Sequence changes in a minibinder against 2-succinylbenzoate--CoA ligase

Target, 2-succinylbenzoate--CoA ligase from a Myxococcales bacterium (possibly one domain of the protein): MKENPDIPALYWKDKEYSYRDLIGMIEEWEAYLKNKNIATGSICGVAGEFSPKTCSLFFALMKNKSIIVPFTKEIKSEIPSYIKIAEIQWIFQFDSKDEWILEKICTYTENELIKSFKEREHAGLIVFSSGSTGKPKGILHDCEKVLNKFTKQRKGWRTVLFLMMDHFGGFNTFLSTFAYLGVGICIDERTPENICKNIEKSKATLLPTTPTFLNLLIASKC

Starting minibinder, 64 residues: MIKLIKPKKKDGKIYYDNEEDVTEEEKKFVKEFFENYDYEDEGFDEVALIRNGKTIVQVLLQFL

Here is the predicted structure of the unmutated complex.
Amino acid sequence: MKENPDIPALYWKDKEYSYRDLIGMIEEWEAYLKNKNIATGSICGVAGEFSPKTCSLFFALMKNKSIIVPFTKEIKSEIPSYIKIAEIQWIFQFDSKDEWILEKICTYTENELIKSFKEREHAGLIVFSSGSTGKPKGILHDCEKVLNKFTKQRKGWRTVLFLMMDHFGGFNTFLSTFAYLGVGICIDERTPENICKNIEKSKATLLPTTPTFLNLLIASKC
Amino acid sequence: MIKLIKPKKKDGKIYYDNEEDVTEEEKKFVKEFFENYDYEDEGFDEVALIRNGKTIVQVLLQFL
């Protein structure tokens, strides 16, 4: 992701950011993490949507070998419960203007799976699913293994980041987009009208979505 | 009006439900997509191509 910095990397609210801009934001985040004493291997929640600052934060956290726990507004009420399950130590809360607040949460790493994972010194990702008991269940992924599946010989796409960042599909699409030097097109509303508008303005070429949303999109006049 | 094309790849060949309605430009986009992206490896179940005028977008579908 550091090879050709002047090509497009992100599109957000009608503004295009280059890989140079993305790398710069990652470096700013790296300095911020050090300034706030957010340790290597920390468990960090990130609440928001894909944006210039959340995307760059994810990369900075991965370089810090942190365990990332993403949340969107649709699970916002569940965040207190998820903080306990994932043993979150820090949480970044973003608003719609890509501004954030940071909260320190004093927790110990007691979960044996998390302890064992931290010994790898790899970046991690925890995403939640509904369990059969009605209680959410955190699934821990090794970001290094996820990244190892991407090759550098595939074409970069201009991808709408429609799938939610707090699901593996959304996060995987995010990683895939930048692994192949593509463009991540960030959205703020998942309505057919807004998606069509963003596709035309951003010149998107790829839309990962669901059959239900595709049908809504086709039925709309965009 | 949005045009929907649902290509499928089998044994290295690409099939269309209504090939006569698919332009050569659209076939080129589909061919390039299958050469550059393994949608099943990325966890998607189906693909589609949608077109609205000059705007062509490759769609990846994830069934939940």

All structures and binding effects described here were inferred by computation, and none was measured.

The site centered on a target strand around Leu206 to Thr209. In the starting model, the binder's fourth strand paired with it through backbone hydrogen bonds from Gln58, Leu60 and Gln62. On one side, binder Ile2, Leu4, Val59, Leu61 and Phe63 covered a nonpolar stretch of target helix bearing Pro211, Leu214, Leu217 and Ile218. On the other, the binder's first helix and the following loop met target Lys155, Trp157, Leu163 and Asn172. Each mutant was made from the parent sequence, meaning the best design up to that point, and compared with it.

Mutant 1. The Leu4Val and Thr55Arg variant, modeled with the target, was seemingly no different from the parent sequence as a binder. In the binder's N-terminal loop, the shorter Val4 still rested on target Ile218, as leucine had. On the fourth strand, Thr55 had only grazed target Ile199 and Glu200, whereas the longer arginine lay against both and reached Lys203. The added contact brought no net gain in this combination, and neither change was kept.

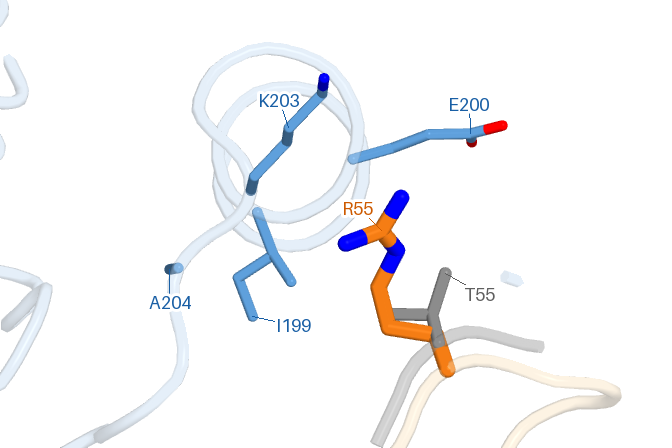
Thr55Arg beside target Ile199, Glu200, Lys203 and Ala204, with the old side chain in gray, the new one in orange and target residues in blue. Each close-up shows one of several predicted models, with close polar atoms joined by dashes; the description keeps to bonds found in a majority of the models.

Mutant 2. When Ile2Phe, Ile50Leu and Val59Lys were modeled, the complex was destabilized. Binder Ile2 had packed against target Leu217 and Ile218, Val59 had rested on Leu214, and Ile50, on the third strand, had lightly touched Leu214 and Leu217. The mutant could not be placed reliably, so its contacts were unknown. A charged lysine on this nonpolar patch was a plausible cause, though it was not tested alone.

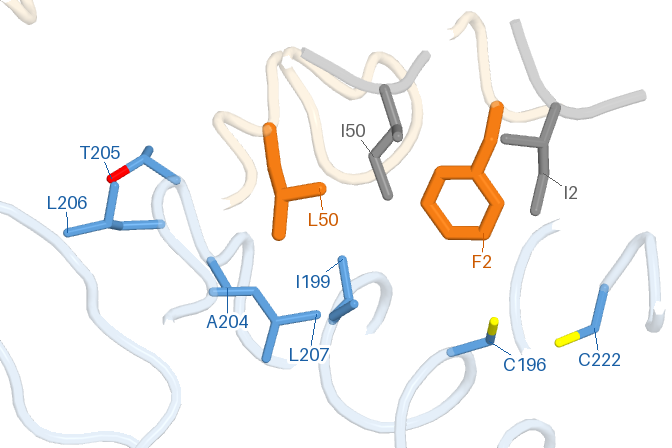
Ile2Phe and Ile50Leu, shown with target Cys196, Ile199, Ala204 to Leu207 and Cys222.

Mutant 3. The Leu4Met, Glu42Phe and Gln62Asn variant was predicted to perform worse against the target than the parent sequence. Binder Leu4 had contacted target Ile218, the loop residue Glu42 had hydrogen-bonded to Asn172, and the Gln62 backbone had paired with Thr209. No dependable pose emerged. Phenylalanine cannot replace a carboxylate as a hydrogen-bond acceptor, which may have contributed.

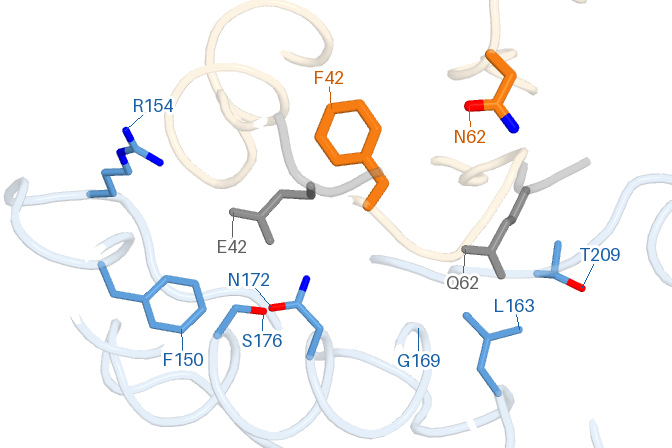
Glu42Phe and Gln62Asn, with target residues including Arg154, Asn172, Ser176 and Thr209.

Mutant 4. With Ile2Met and Ala48Ile, predicted target engagement fell below that of the parent sequence. Binder Ile2 had lain on target Leu217 and Ile218, and Ala48, on the third strand, had just reached Leu214. Both replacements were nonpolar, yet the binding mode became uncertain. Flexible methionine or branched isoleucine may have fitted poorly, but the contacts did not settle the cause.

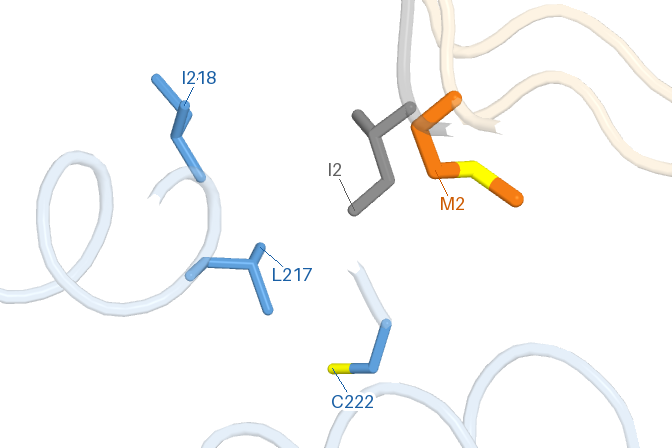
Ile2Met near target Leu217, Ile218 and Cys222.

Mutant 5. The model suggested that Glu32Gln, Phe33Val and Gln58Tyr together hindered recognition of the target. In the binder's first helix, Glu32 had formed a salt bridge with target Lys155 and Phe33 had packed against Trp157, while the Gln58 backbone had bonded to Thr205 and Leu207. The mutant had no trustworthy placement. It lacked both the charge and the aromatic ring with which the helix had met the target, and either loss could have mattered, as could the bulky tyrosine.

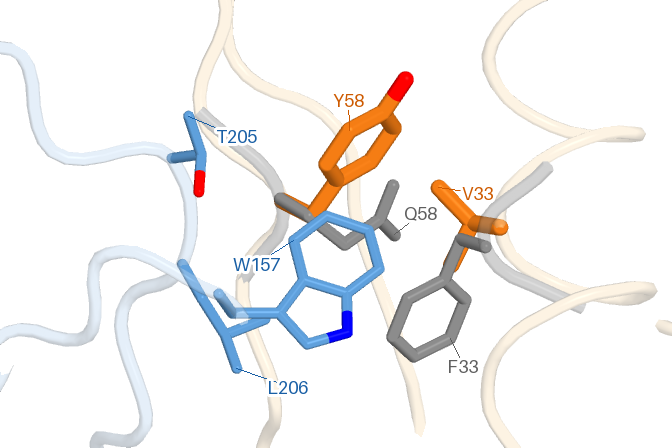
Gln58Tyr and Phe33Val, with target Trp157, Thr205 and Leu206.

Mutant 6. Leu4Val, Asn52Leu and Gln58Pro tied with the parent sequence in predicted binding. Binder Val4 again contacted target Ile218. On the third strand, Asn52 had hydrogen-bonded to the backbone of target Cys222, and leucine packed on Ile199 instead. Pro58 rested on target Leu206 and kept the backbone bond to Leu207 but lost that to Thr205, as expected of a residue without an amide hydrogen. Elsewhere, binder Phe33 and Tyr37 reached target Leu206 and Glu42 bonded to Ser176, while Ile2 left Ile218 and Val59 left Leu214. Gains and losses appeared to cancel, and the parent sequence stayed.

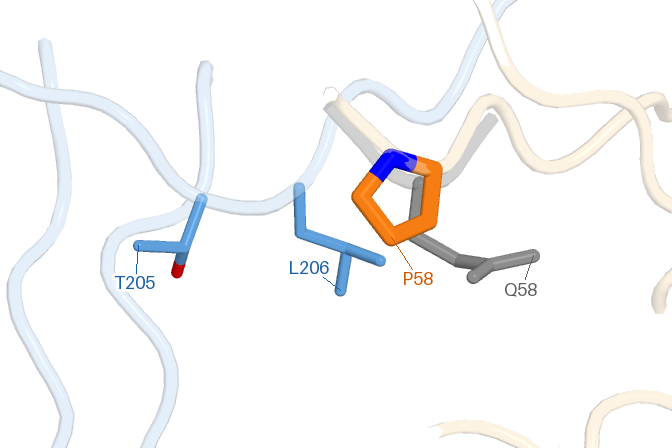
Gln58Pro next to target Thr205 and Leu206.

Mutant 7. The Tyr37Leu and Val59Met variant was seemingly a weaker binder than the parent sequence when modeled with the target. Binder Tyr37, just past the first helix, had packed on target Trp157, and Val59 on Leu214. No new contacts could be assigned with confidence. Leucine offers less flat surface to a tryptophan than tyrosine does, and methionine, like the lysine of mutant 2, is longer and less suited to a strand than valine. Either could have caused the decline.

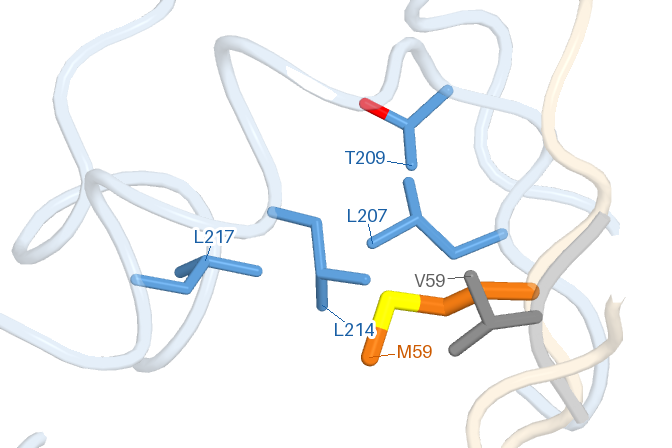
Val59Met among target Leu207, Thr209, Leu214 and Leu217.

Mutant 8. Modeling Glu32Tyr, Ala48Ser and Val57Ser gave a less stable complex. Binder Glu32 had paired with target Lys155, Ala48 had sat at the edge of Leu214, and Val57 had covered Leu206. The mutant's position on the target was unresolved. Removing the charge and setting small polar serines beside leucines probably suited this surface poorly, though the effects could not be separated.

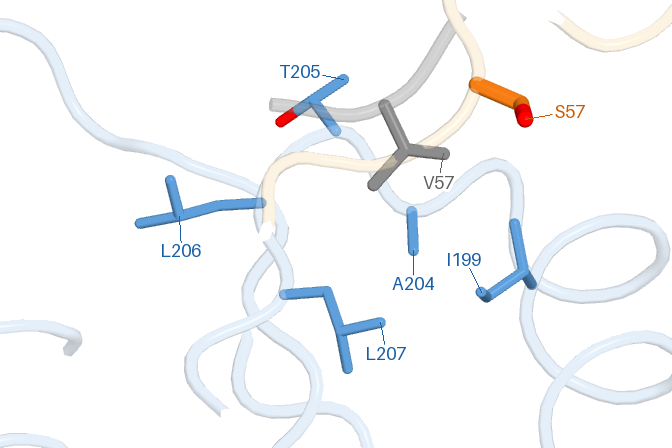
Val57Ser, with the variant laid onto the earlier design's pose, near target Ile199 and Ala204 to Leu207.

Mutant 9. Against the target, the Asn36Leu, Glu42Gly and Phe44His variant was computed to fare worse than the parent sequence. Binder Asn36, in the first helix, had leaned on target Lys155. In the following loop, Glu42 had bonded to target Asn172 and Phe44 had packed on Leu163 and Pro208. The model found no convincing pose. Glycine removed a hydrogen-bonding side chain and histidine made a nonpolar contact more polar, so the loop may have lost its hold.

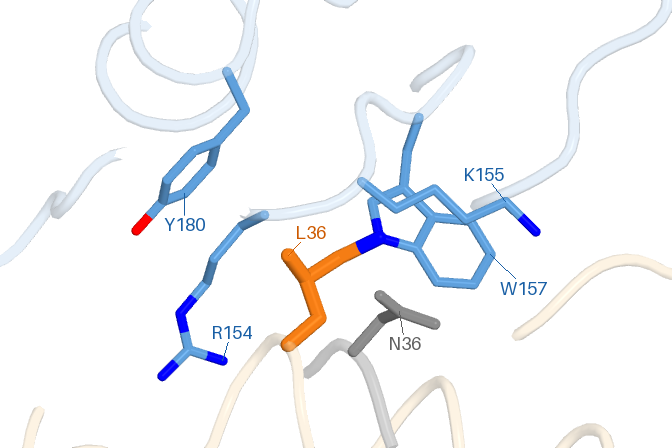
Asn36Leu with target Arg154, Lys155, Trp157 and Tyr180.

Mutant 10. Asp38Glu and Glu42Asp reduced predicted engagement relative to the parent sequence. In the binder loop, Asp38 had brushed target Arg154 and Glu42 had bonded to Asn172. Although both changes preserved charge, the pose became unreliable. The loop's acidic groups may need a particular reach, with aspartate too short at position 42.

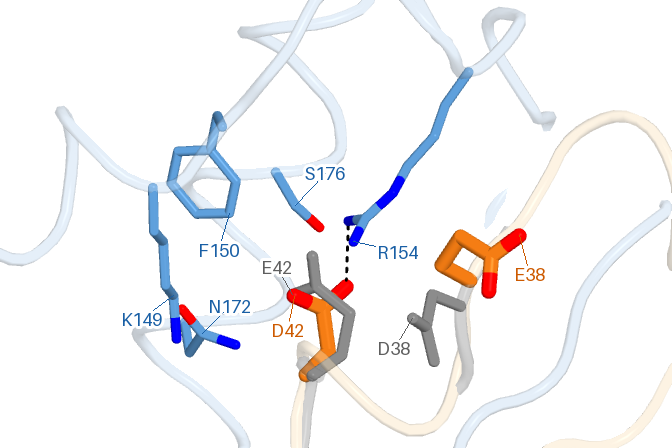
Glu42Asp and Asp38Glu, with target Lys149, Phe150, Arg154, Asn172 and Ser176.

Mutant 11. Ile56Lys, on its own, was predicted to hinder recognition of the target. Binder Ile56, on the fourth strand, had made only marginal contact with target Ala204 and Thr205, yet the mutant could not be docked with confidence. Such slight contact did not explain the result.

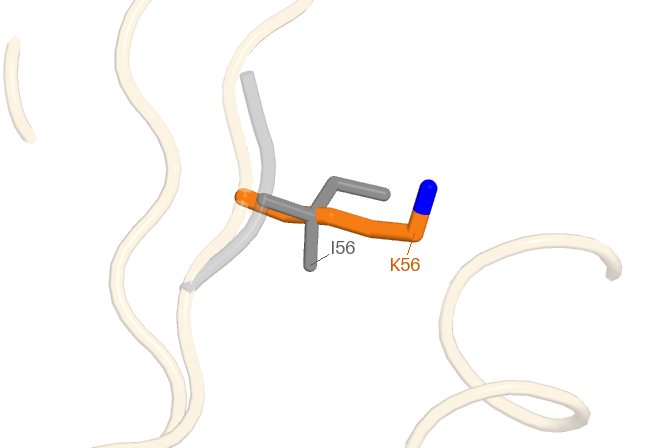
Ile56Lys, with no target residue close enough to be drawn.

Mutant 12. Between the Ile2Val, Leu61Phe and Gln62Asn variant and the parent sequence, the predicted advantage went to the parent. Binder Ile2 had contacted target Leu217 and Ile218, Leu61 had packed on Thr209 and Leu214, and the Gln62 backbone had bonded to Thr209. The mutant's contacts could not be determined. Valine may have covered too little, or phenylalanine crowded the helix. Asparagine, also present in mutant 3, favors strands less than glutamine does.

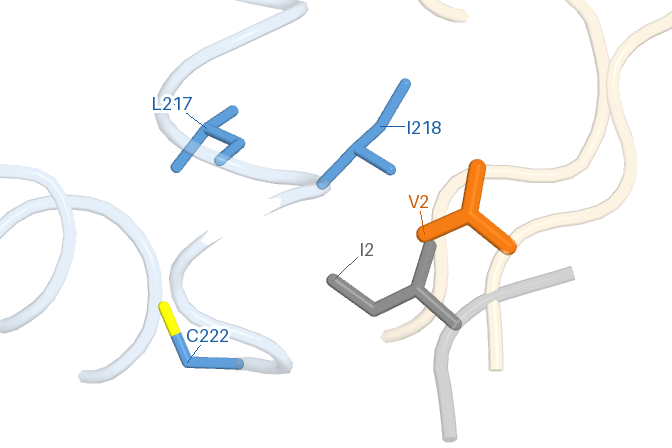
Ile2Val beside target Leu217, Ile218 and Cys222.

Mutant 13. The Asn52Leu and Thr55Arg variant, modeled in the complex, was seemingly a stronger binder than the parent sequence. Binder Leu52 gave up the asparagine's bond to target Cys222 and packed on Cys196 and Ile199. Arg55 lay along target Ile199 and Lys203, where threonine had made little contact, and binder Leu61 gained contact with target Thr210. Both changes had appeared separately in tied mutants, each time with Leu4Val, so neither could take sole credit. Together they probably covered the surface around target Ile199 more fully. This mutant became the parent sequence.

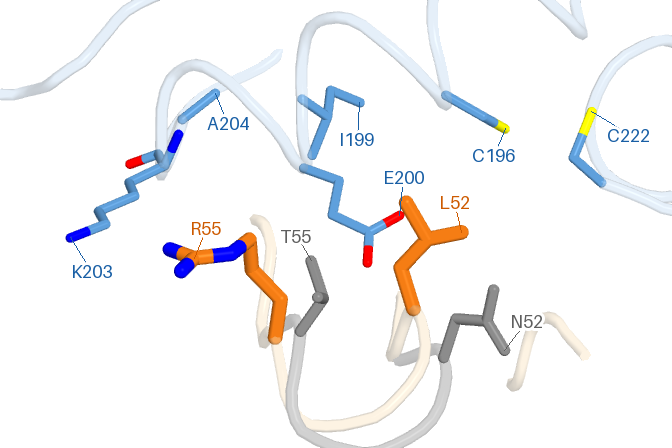
Thr55Arg and Asn52Leu, with target Cys196, Ile199, Glu200, Lys203, Ala204 and Cys222.

Mutant 14. When Glu19Asp, Ala48Tyr and Ile56Lys were modeled, the complex was stabilized. Binder loop position 19 had no persistent target contact before or after, and Lys56 only skimmed target Ala204 and Thr205. Tyr48 packed on target Leu214, which alanine had scarcely reached. Binder Leu4 also gained contact with target Leu214, Phe29 with Thr205, and Phe33 with Leu206. The tyrosine was a plausible contributor but was not isolated. Ile56Lys had been unfavorable alone in mutant 11, so its effect may depend on the surrounding sequence. All three changes entered the parent sequence.

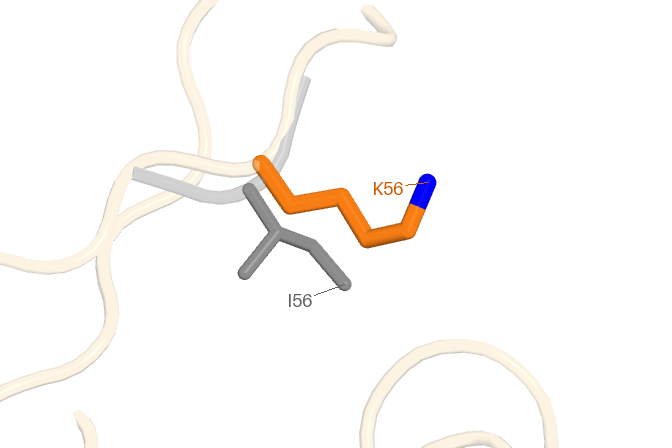
Ile56Lys, drawn without target residues because none lay near enough.

Mutant 15. The Gln58Ile variant was predicted to perform far better against the target than the parent sequence. Like the glutamine in this parent, binder Ile58 made backbone bonds to target Thr205 and Leu207 and packed on Leu206. Elsewhere, binder Glu42 gained a salt bridge with target Arg154, and Tyr48 lost its contact with Leu214. The gain belonged to this single change, although the contacts at position 58 did not explain it. Isoleucine, nonpolar and branched at its beta carbon, may have steadied the strand while fitting Leu206 more snugly. Neither tyrosine nor proline, each tried with other changes, had that shape. The change was kept.

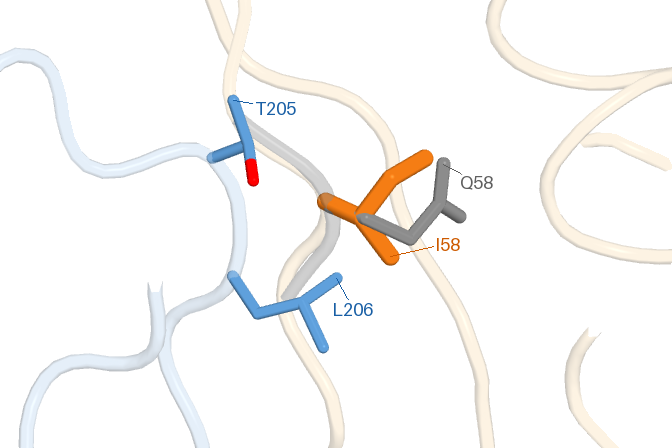
Gln58Ile beside target Thr205 and Leu206.

Mutant 15 was the best design overall, with a confidently modeled interface and far better predicted binding than the start. It carried Glu19Asp, Ala48Tyr, Asn52Leu, Thr55Arg, Ile56Lys and Gln58Ile.

Final sequence: MIKLIKPKKKDGKIYYDNDEDVTEEEKKFVKEFFENYDYEDEGFDEVYLIRLGKRKVIVLLQFL

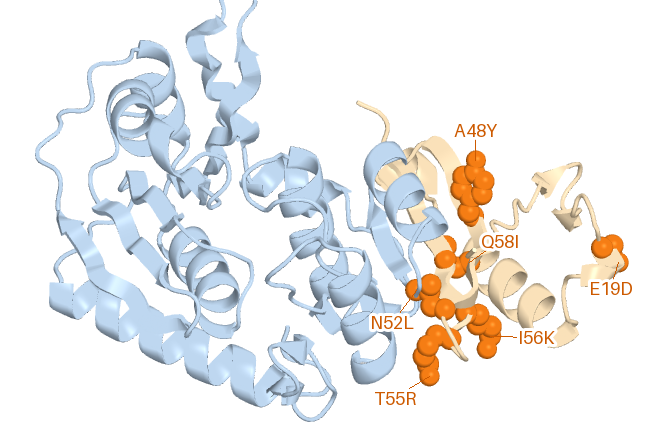
The whole final complex, with the target in pale blue, the binder in pale orange and side chains that differ from the start as orange spheres.

For this target, the predictions favored a binder strand that paired with target Thr205, Leu207 and Thr209 through the backbone of positions 58, 60 and 62, with aliphatic side chains from Val57 to Leu61. Isoleucine at 58 had the clearest support. Around that strand, they favored binder Ile2 and Leu4 on the target's Leu214 to Ile218 patch, Phe63 on Pro211, and Leu52 with Arg55 over Ile199. On the other flank, the favored design set aromatic Phe29, Phe33 and Tyr37 against target Trp157, and Phe44 against Leu163 and Pro208. Glutamates at binder positions 32 and 42 met target Lys155 and Arg154.

The predictions disfavored mutants that put polar or charged residues at binder positions 44, 57 or 59, removed the aromatic rings at 33 or 37, or replaced Ile2, Glu32 or Glu42, even conservatively. Those changes were all made in combination, so each is a caution and not an isolated effect.